Student: The target is a GyrI-like small molecule binding domain-containing protein from Nonomuraea.

Target sequence: MLVELKTYGPATCLSVTGMGAPGGAEHVAAIGALFAVAGGMGGPAGPLEGLWWVEDPRPGLEVERELWRWHLMLPAAGALEPGALESARELVRSPGSAVDRVRVVTYTEGLCVEALHLGPFSEEYVTLKAMEEFMAERGLVVNGPHHEVYLTPLDDPEPRTVLRQPVRQG

Starting minibinder: GDDDDNDELIKRIVQLFIQLLSENSDEEVARRFFRIFSEEELERMIRAIIEQGFRDKSPEEIIEFFLRFIQSFLILIKR

Structure prediction before any mutation:
């Protein structure tokens, strides 16, 4: 397993933020709105990314899934024309849709610890432990939400997910 | 282009969503999806995207986008 330090500059994404269990009503609505707006803009379509955190001192995997907070993202290429977001929202808006919650955001993660996770989400704790050990050996502490980049489709026999943790010197 | 050619493509994409949700999520999650995105609303959204957002895209590119859409949804609900 390869764990690396990487530095990430500004990134611009279509994004939507919320709270709730994966597969719950808010999560389903957010994903749908994100892709609907992306489609209305003529792309982008992935790779899908997510920031995940909890407002709880316990490790996130020990916290009830209904309390998981998330920021779902699709990377945008280059500069966006003024009004493109609202035009896309108008095109795809329907009663009760979450399209008005989709935003264009630019963010900078800076120094990160990163690893490629090979396997199912249920085994991520192995990769996360290796990342934590790497950080401890170097005096690094967390400096932002846990970040996942979903590289493979659902039915891929070799699932791959980038795990990324913004860090700073402790 | 002409909306008539898009009717068959739209139907194929809607059936793809129905098929993948039924095969890869439990009945409650699929019901929740269709409560938010009724088949009628899904069809309207897909048509709007194809006709306005993807005016110069091939049928293959359009199918690729919607396949990524539903597969990303399925990935996240299993997170």
């Amino acid at each position: 397993m390869l764990v690396e330090l990487k530095t990430y500059g500004p990134a611009t994404c279509l994004s939507v933020t919320g709270m709730g269990a994966p597969g719950g009503a808010e999560h389903v609505a957010a994903i749908g709105a994100l892709f609907a707006v992306a489609g209305g803009m003529g792309g982008p379509a992935g790779p899908l990314e997510g920031l995940w955190w909890v407002e709880d001192p316990r490790p996130g995997l020990e916290v009830e899934r209904e309390l998981w907070r998330w920021h779902l993202m699709l990377p945008a290429a280059g500069a966006l024309e003024p009004g493109a977001l609202e035009s896309a929202r108008e095109l795809v808006r329907s009663p009760g849709s979450a399209v008005d919650r989709v935003r264009v955001v630019t963010y900078t993660e800076g120094l990160c610890v990163e690893a490629l996770h090979l396997g199912p989400f249920s085994e991520e704790y192995v990769t996360l432990k290796a990342m934590e050990e790497f950080m401890a050996e170097r005096g690094l502490v967390v400096n932002g939400p846990h970040h996942e980049v979903y590289l493979t489709p659902l039915d891929d026999p070799e699932p791959r997910t980038v795990l990324r943790q913004p860090v700073r010197q402790g | 282009g002409d909306d008539d050619d898009n009717d068959e493509l739209i139907k194929r994409i809607v059936q793809l969503f129905i098929q993948l949700l039924s095969e890869n999520s439990d009945e409650e999650v699929a019901r929740r999806f269709f409560r938010i995105f009724s088949e009628e609303e899904l069809e309207r959204m897909i048509r709007a995207i194809i006709e306005q957002g993807f005016r110069d895209k091939s049928p293959e590119e359009i199918i690729e986008f919607f396949l990524r859409f539903i597969q990303s949804f399925l990935i996240l609900i299993k997170r």

Tutor: Structures and outcomes alike are computed predictions, with no laboratory measurement behind them.

Student: Does p.Glu41Ser + p.Ser72Arg + p.Leu74Val in the binder increase predicted binding, decrease it or leave it unchanged?

Tutor: Predicted binding decreases sharply, and the complex has no reliable pose. Originally, binder Glu41 grazes target Ser94 and Pro95, Ser72 sits against target Phe35 and Leu48, and Leu74 meets target Leu154. A long, charged arginine may not fit serine's small hydrophobic niche, though the substitutions cannot be separated. The starting design remains the incumbent.

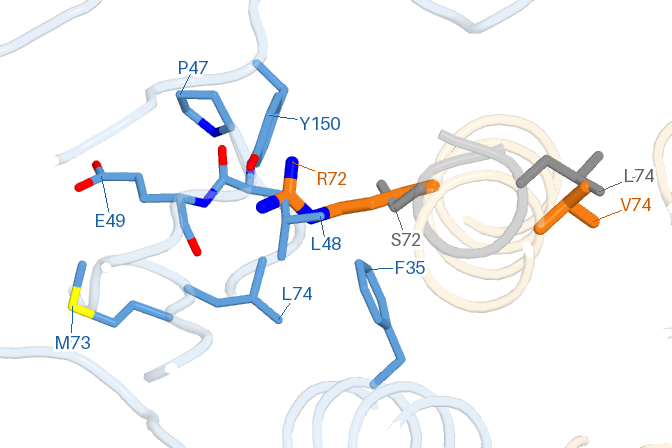
p.Ser72Arg and p.Leu74Val are overlaid on the earlier pose near target Phe35, Leu48 and Tyr150, with old side chains gray, new ones orange and target residues blue. Only one of the repeated predictions is pictured each time, with dashes for its possible hydrogen bonds; the text follows the consensus of the predictions, so the two can differ.

Student: How does predicted affinity change with p.Phe54Met + p.Lys57Gln?

Tutor: Predicted affinity rises. In the binder's third helix, Met54 keeps phenylalanine's contacts with target Gly39 and Gly42 and adds Gly43. Glycines leave backbone exposed, which flexible methionine may follow better than a rigid ring. Loop residue Gln57 only brushes target Gly42, as lysine does. Both substitutions enter the incumbent and share the credit.

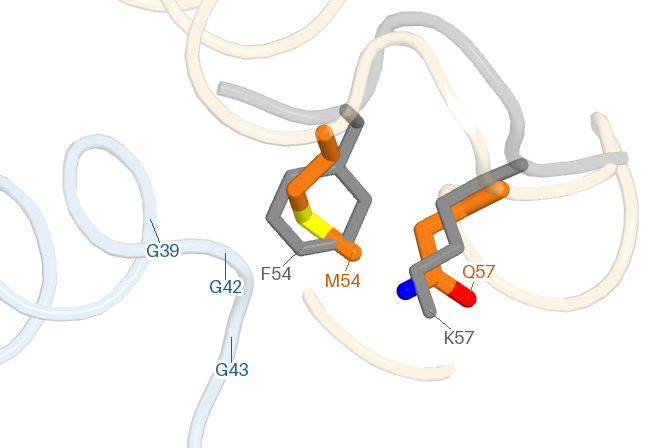
p.Phe54Met and p.Lys57Gln appear beside target Gly39, Gly42 and Gly43.

Student: Is p.Arg32Thr + p.Glu41Asp + p.Ile75Leu tolerated without loss of predicted affinity?

Tutor: Yes, and predicted affinity even improves. In the binder's second helix, Thr32 gives up arginine's hydrogen bond to the target Gly23 backbone and lies against Ala25 and Val28, which suit its methyl group. Binder Asp41 sits closer against target Ser94. Binder Leu75 keeps target Phe121 and Tyr150 but releases Pro153 and Leu154. With contacts lost as well as gained, the cause is unclear. All three join the incumbent.

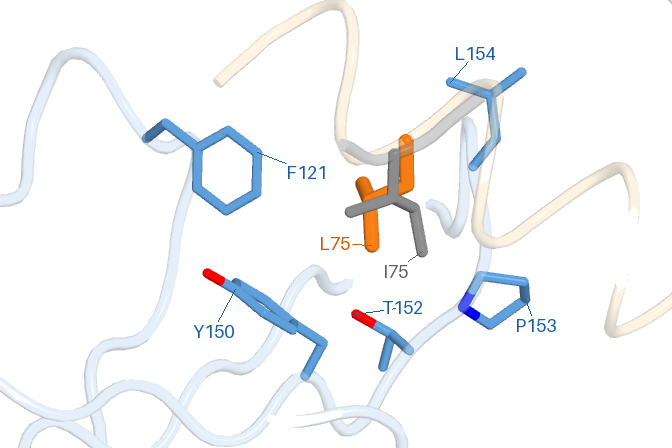
p.Ile75Leu is shown with target Phe121, Tyr150, Pro153 and Leu154.

Student: How would you classify the predicted effect of p.Gln52Lys + p.Lys78Gln on binding?

Tutor: Essentially unchanged. Binder Lys52 rests on target Leu91 as glutamine does, presumably through its hydrocarbon stem. At the end of the binder's fourth helix, residue 78 trades target Leu154 for Phe121. Neither position seems to depend on its charge, and the incumbent stays.

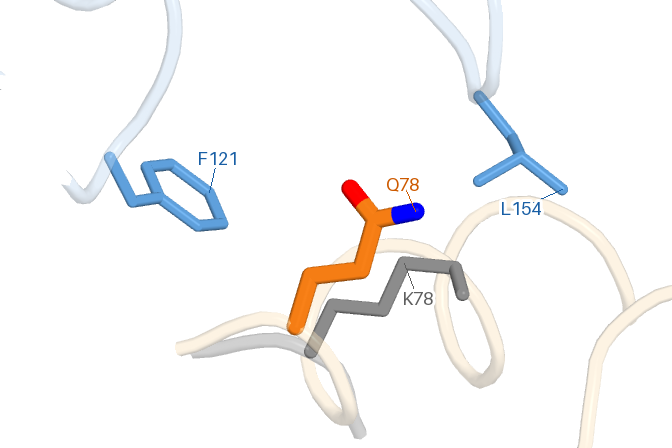
p.Lys78Gln is shown with target Phe121 and Leu154.

Student: What happens to predicted affinity with p.Phe37Ile + p.Arg79Lys?

Tutor: It holds about steady, so neither is adopted. Binder loop residue 37 shifts from target Gly32 to Val28. The binder's terminal Arg79 lies against target Trp52 and Phe121, hydrogen-bonds through its backbone to Arg65, and forms salt bridges with Glu124 and Glu148. Lysine loses the Glu124 bridge but keeps most of the rest and adds target Trp68, which apparently suffices.

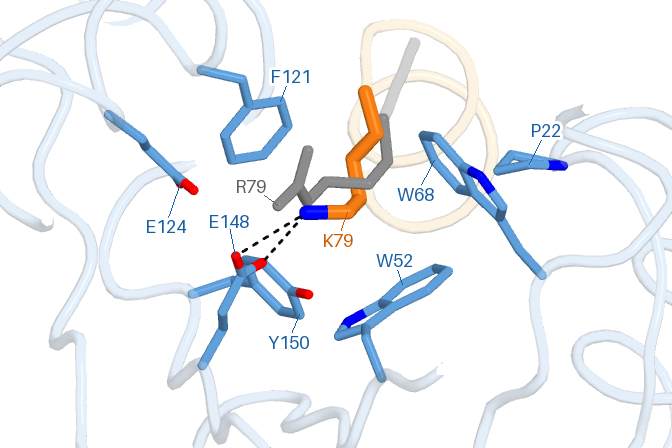
p.Arg79Lys is shown among target Trp52, Trp68, Phe121, Glu124 and Glu148.

Student: Can the incumbent take p.Met54Thr + p.Leu75Tyr without losing predicted affinity?

Tutor: No, much of the predicted affinity is lost, and both are dropped. Short binder Thr54 no longer holds the target's glycines, and the incumbent's hydrogen bonds from binder Gly53 and Gln57 to the target Gly42 backbone disappear. Bulkier binder Tyr75 keeps target Phe121 but exchanges Tyr150 for Pro159. Either disturbance could be responsible.

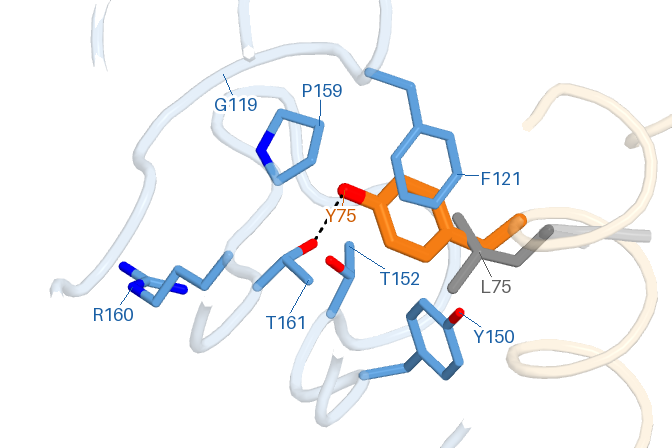
p.Leu75Tyr is shown near target Phe121, Tyr150 and Pro159.

Student: Is predicted binding increased, decreased or unchanged by p.Gly53Met + p.Arg68Glu + p.Phe69Tyr?

Tutor: Greatly decreased, so the incumbent stands. Binder Met53 touches target Gly42 and Gly43 but lacks glycine's backbone hydrogen bond, and neighboring Met54 lets go of target Gly39 and Gly42. Binder Glu68 loses arginine's contact with target Pro44 and its bond to the Gly46 backbone, where a carboxylate cannot act as donor. Binder Tyr69 leaves target Gly32 and gains a bond to the Phe35 backbone, evidently too little compensation.

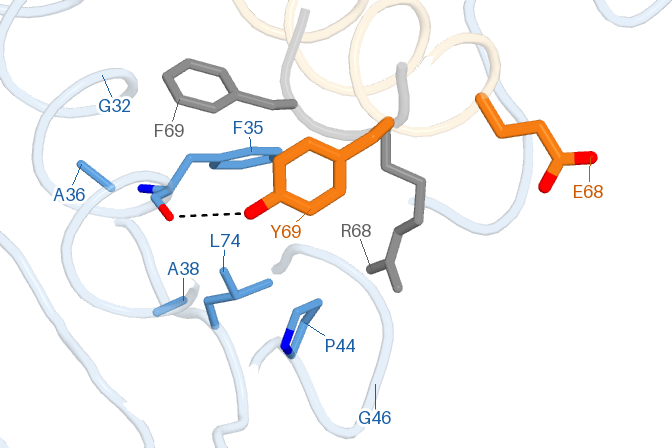
p.Phe69Tyr and p.Arg68Glu appear with target Gly32, Phe35, Pro44 and Gly46.

Student: Describe the change in predicted affinity from p.Arg31Lys + p.Ile77Ala.

Tutor: Predicted affinity barely moves. Binder residue 31 has no lasting target contact in either form. Binder Ile77 lies against target Gly23, whereas alanine only skims Pro22, Gly23 and Arg65, so that packing seems dispensable. The incumbent is retained.

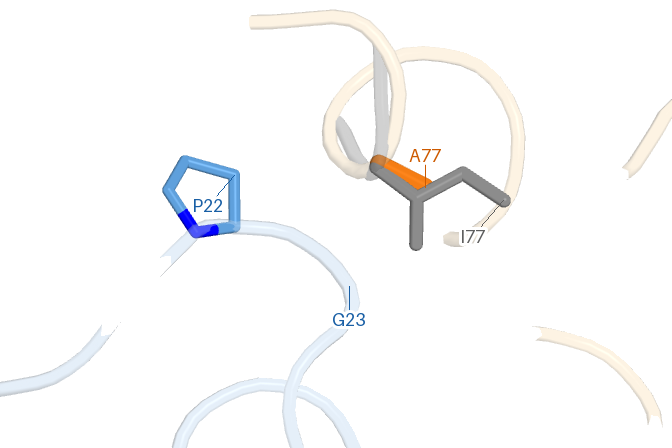
p.Ile77Ala is shown beside target Pro22 and Gly23.

Student: Is p.Gln71Lys + p.Ile77Ala + p.Arg79Lys predicted to be tolerated?

Tutor: Yes, with predicted affinity about unchanged, and the incumbent stays. Binder Lys71 keeps target Pro153 and adds Leu154, while binder Ala77 again makes only glancing contacts. Binder Lys79 retains target Trp52, Phe121 and the Glu148 salt bridge, but loses the Glu124 bridge and the Arg65 bond, suggesting that neither is essential.

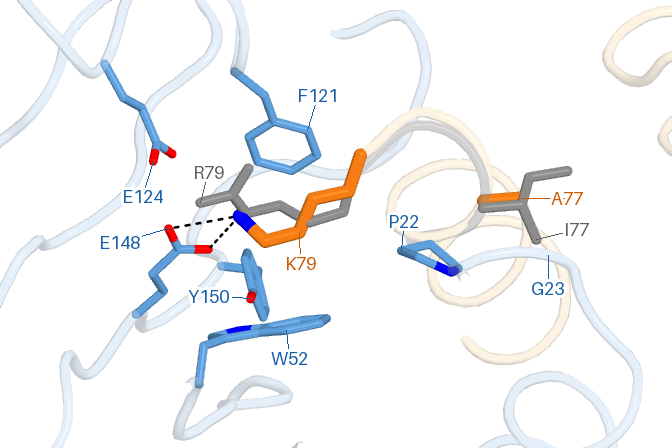
p.Arg79Lys and p.Ile77Ala appear with target Pro22, Gly23, Trp52, Phe121 and Glu148.

Student: Which way does p.Asp41Glu + p.Lys78Asp move predicted binding?

Tutor: Neither way appreciably. Either acid at binder position 41 sits against target Ser94. Binder Asp78 leaves target Leu154 and hardly reaches Arg65 and Phe121, while binder Leu67 and Arg68 pick up Leu154, perhaps compensating. Even this charge reversal is accommodated, but it is not carried forward.

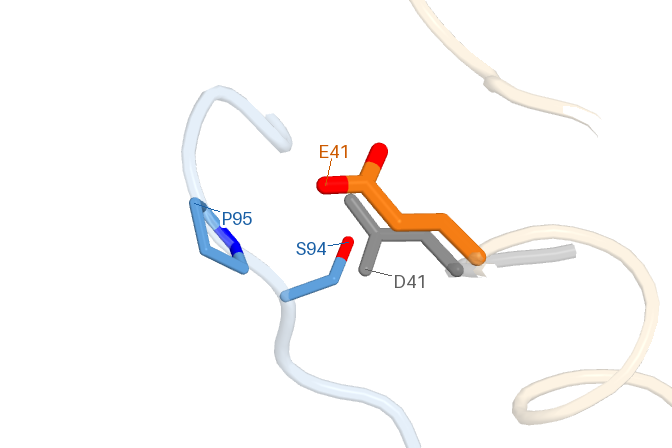
p.Asp41Glu is shown beside target Ser94 and Pro95.

Student: How does predicted affinity respond to p.Phe37Ile + p.Gly53Met?

Tutor: It falls steeply, and the incumbent remains. Binder Ile37 loses phenylalanine's contact with target Gly32, but that substitution is tolerated alongside p.Arg79Lys, so suspicion falls on Met53. Both designs containing it lose the bonds from binder residues 53 and 57 to target Gly42, along with much of binder Met54's packing. A large side chain probably prevents the close backbone approach that glycine allows.

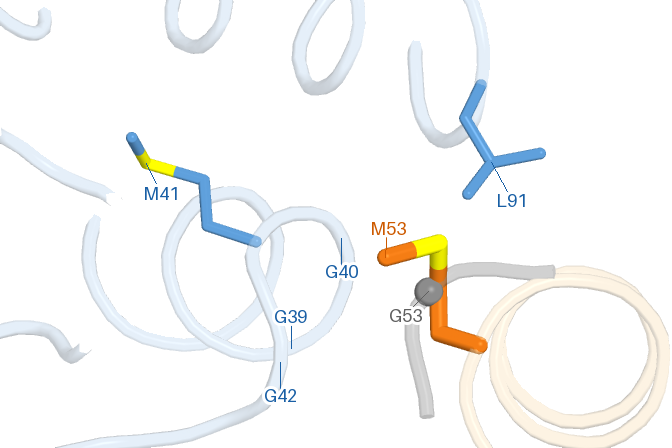
p.Gly53Met is shown near target Gly39, Gly40, Met41, Gly42 and Leu91.

Student: Does predicted affinity survive p.Ile36Val + p.Phe65Ala + p.Arg79His?

Tutor: No, the predicted loss is large, and none is kept. Binder Val36 retains target Ala29 but loses Val28. Binder Ala65 gives up the ring's contacts with target Phe35, Gly39 and Pro44, and binder Gly53's bond to target Gly42 goes too. Binder His79 keeps aromatic neighbors but replaces the salt bridges with a hydrogen bond to target Glu148. Removing Phe65's broad hydrophobic surface is a plausible cause, though not an isolated one.

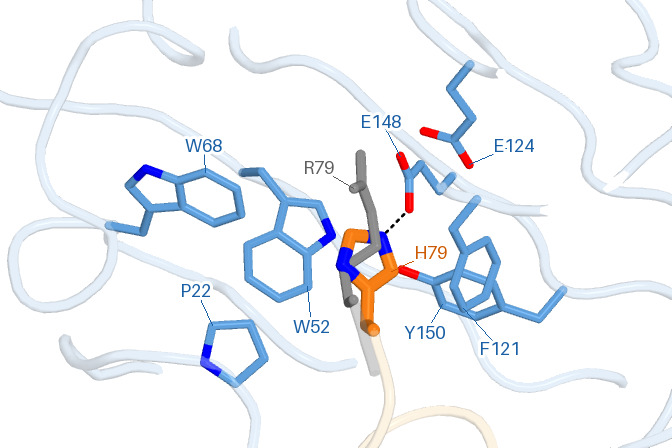
p.Arg79His is shown among target Trp52, Phe121, Glu148 and Tyr150.

Student: Classify the predicted effect of p.Arg35Phe + p.Gln57Leu + p.Phe73Ala on binding.

Tutor: Decreased, so the incumbent holds. Binder residue 35 makes no stable target contact before or after. Binder Leu57 has no polar group to replace glutamine's bond to target Gly42. Binder Ala73 scarcely reaches target Ile31, where phenylalanine covers both Val28 and Ile31. Either loss could contribute.

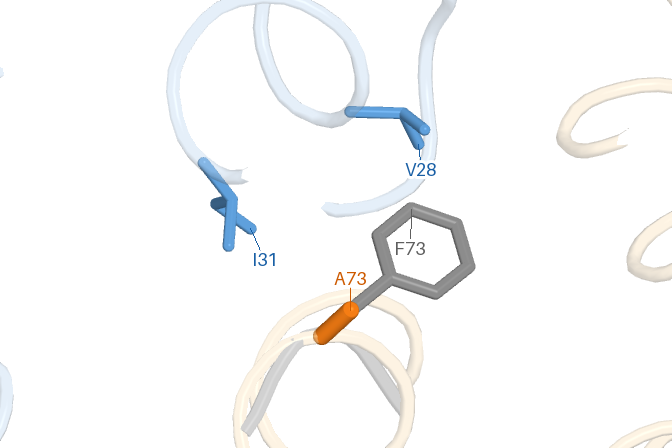
p.Phe73Ala is shown with target Val28 and Ile31.

Student: What change in predicted affinity follows p.Arg35Glu + p.Arg79Lys?

Tutor: Predicted affinity stays about level. Binder residue 35 remains without a steady target partner, which may explain why its charge can flip. Binder Lys79 again loses target Glu124 but pairs with Glu148 amid Trp52, Trp68 and Phe121. The incumbent is unchanged.

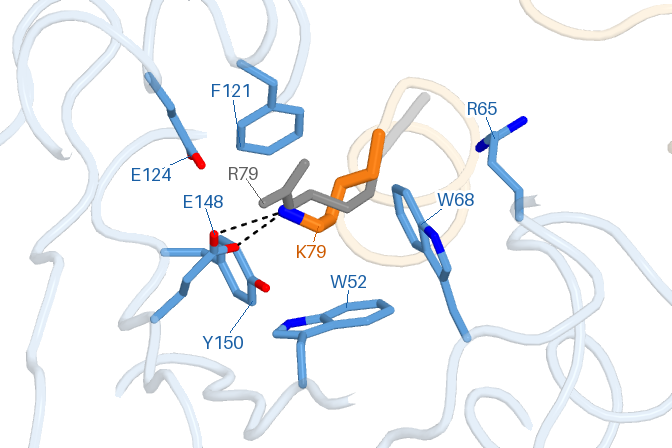
p.Arg79Lys appears with target Trp52, Arg65, Trp68, Phe121, Glu124 and Glu148.

Student: Is p.Asp41Met + p.Gln52Leu tolerated in the prediction?

Tutor: No, predicted affinity drops heavily, and both are discarded. Binder Met41 still meets target Ser94, and binder Leu52 still meets target Leu91. Binder Gln71 loses target Pro153, but that also happens in neutral designs, so the contacts do not explain this result. Both substitutions replace polar side chains with hydrophobic ones, which may matter.

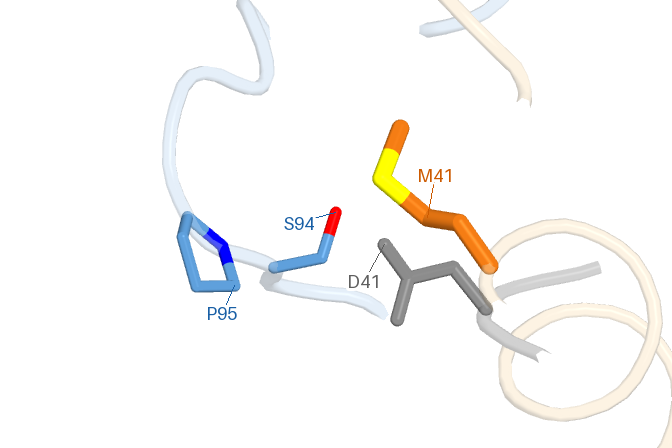
p.Asp41Met is shown beside target Ser94 and Pro95.

Student: Does p.Phe73Ile + p.Lys78Trp + p.Arg79Trp increase, decrease or preserve predicted binding?

Tutor: Predicted binding is roughly preserved. Binder Ile73 still covers target Val28 and Ile31, and binder Trp78 keeps target Leu154. Binder Trp79 forms no salt bridges, but nestles among target Trp52, Trp68 and Phe121 and hydrogen-bonds to Glu148. Aromatic packing may therefore stand in for charge. The incumbent stays.

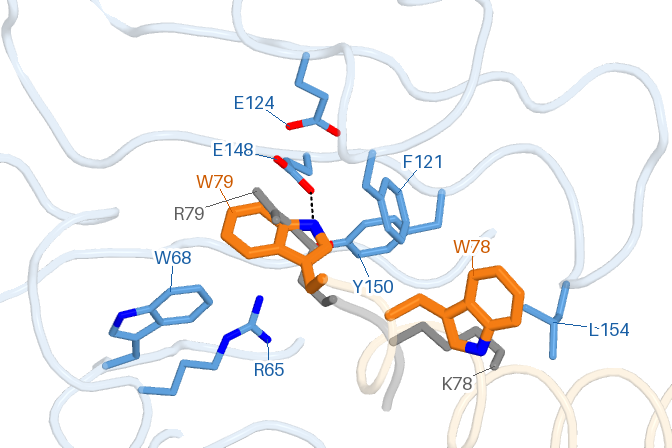
p.Arg79Trp and p.Lys78Trp appear with target Trp68, Phe121, Glu148 and Leu154.

Student: Which design is best overall?

Tutor: The incumbent, carrying p.Arg32Thr + p.Glu41Asp + p.Phe54Met + p.Lys57Gln + p.Ile75Leu. It is predicted to bind far better than the start, with a confidently modelled interface.

Final sequence: GDDDDNDELIKRIVQLFIQLLSENSDEEVARTFFRIFSEEDLERMIRAIIEQGMRDQSPEEIIEFFLRFIQSFLLLIKR

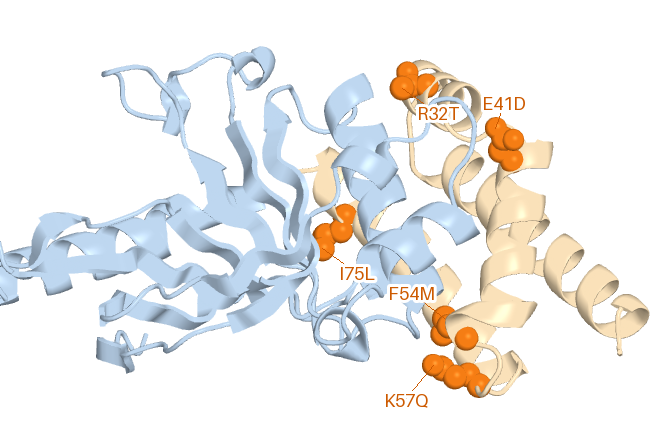
The whole final complex shows the target in pale blue, the binder in pale orange and side chains differing from the start as orange spheres.

Student: What does this target want from a binder?

Tutor: The predictions favor hydrophobic coverage of the target helix bearing Val28, Ile31 and Phe35, supplied by binder Ile36, Phe65, Phe69, Leu76 and either Phe or Ile at 73. Beside target Gly42, they favor a close backbone approach, with binder Gly53, flexible Met54 and hydrogen-bonding Gln57. Binder Arg68 bonds to nearby target backbone, and Leu75 fits against target Phe121 and Tyr150. Binder position 79 accepts Arg, Lys or Trp, each combining aromatic neighbors with a polar link to target Glu148. Binder positions 31, 77 and 78 look forgiving.

Because the substitutions come in groups, the cautions are inferences. The best supported is to avoid bulk at binder position 53. The predictions also argue against enlarging Ser72 or Leu75, cutting Met54, Phe65 or Phe73 down to small residues, putting an acid at 68, and making 41 and 52 hydrophobic together.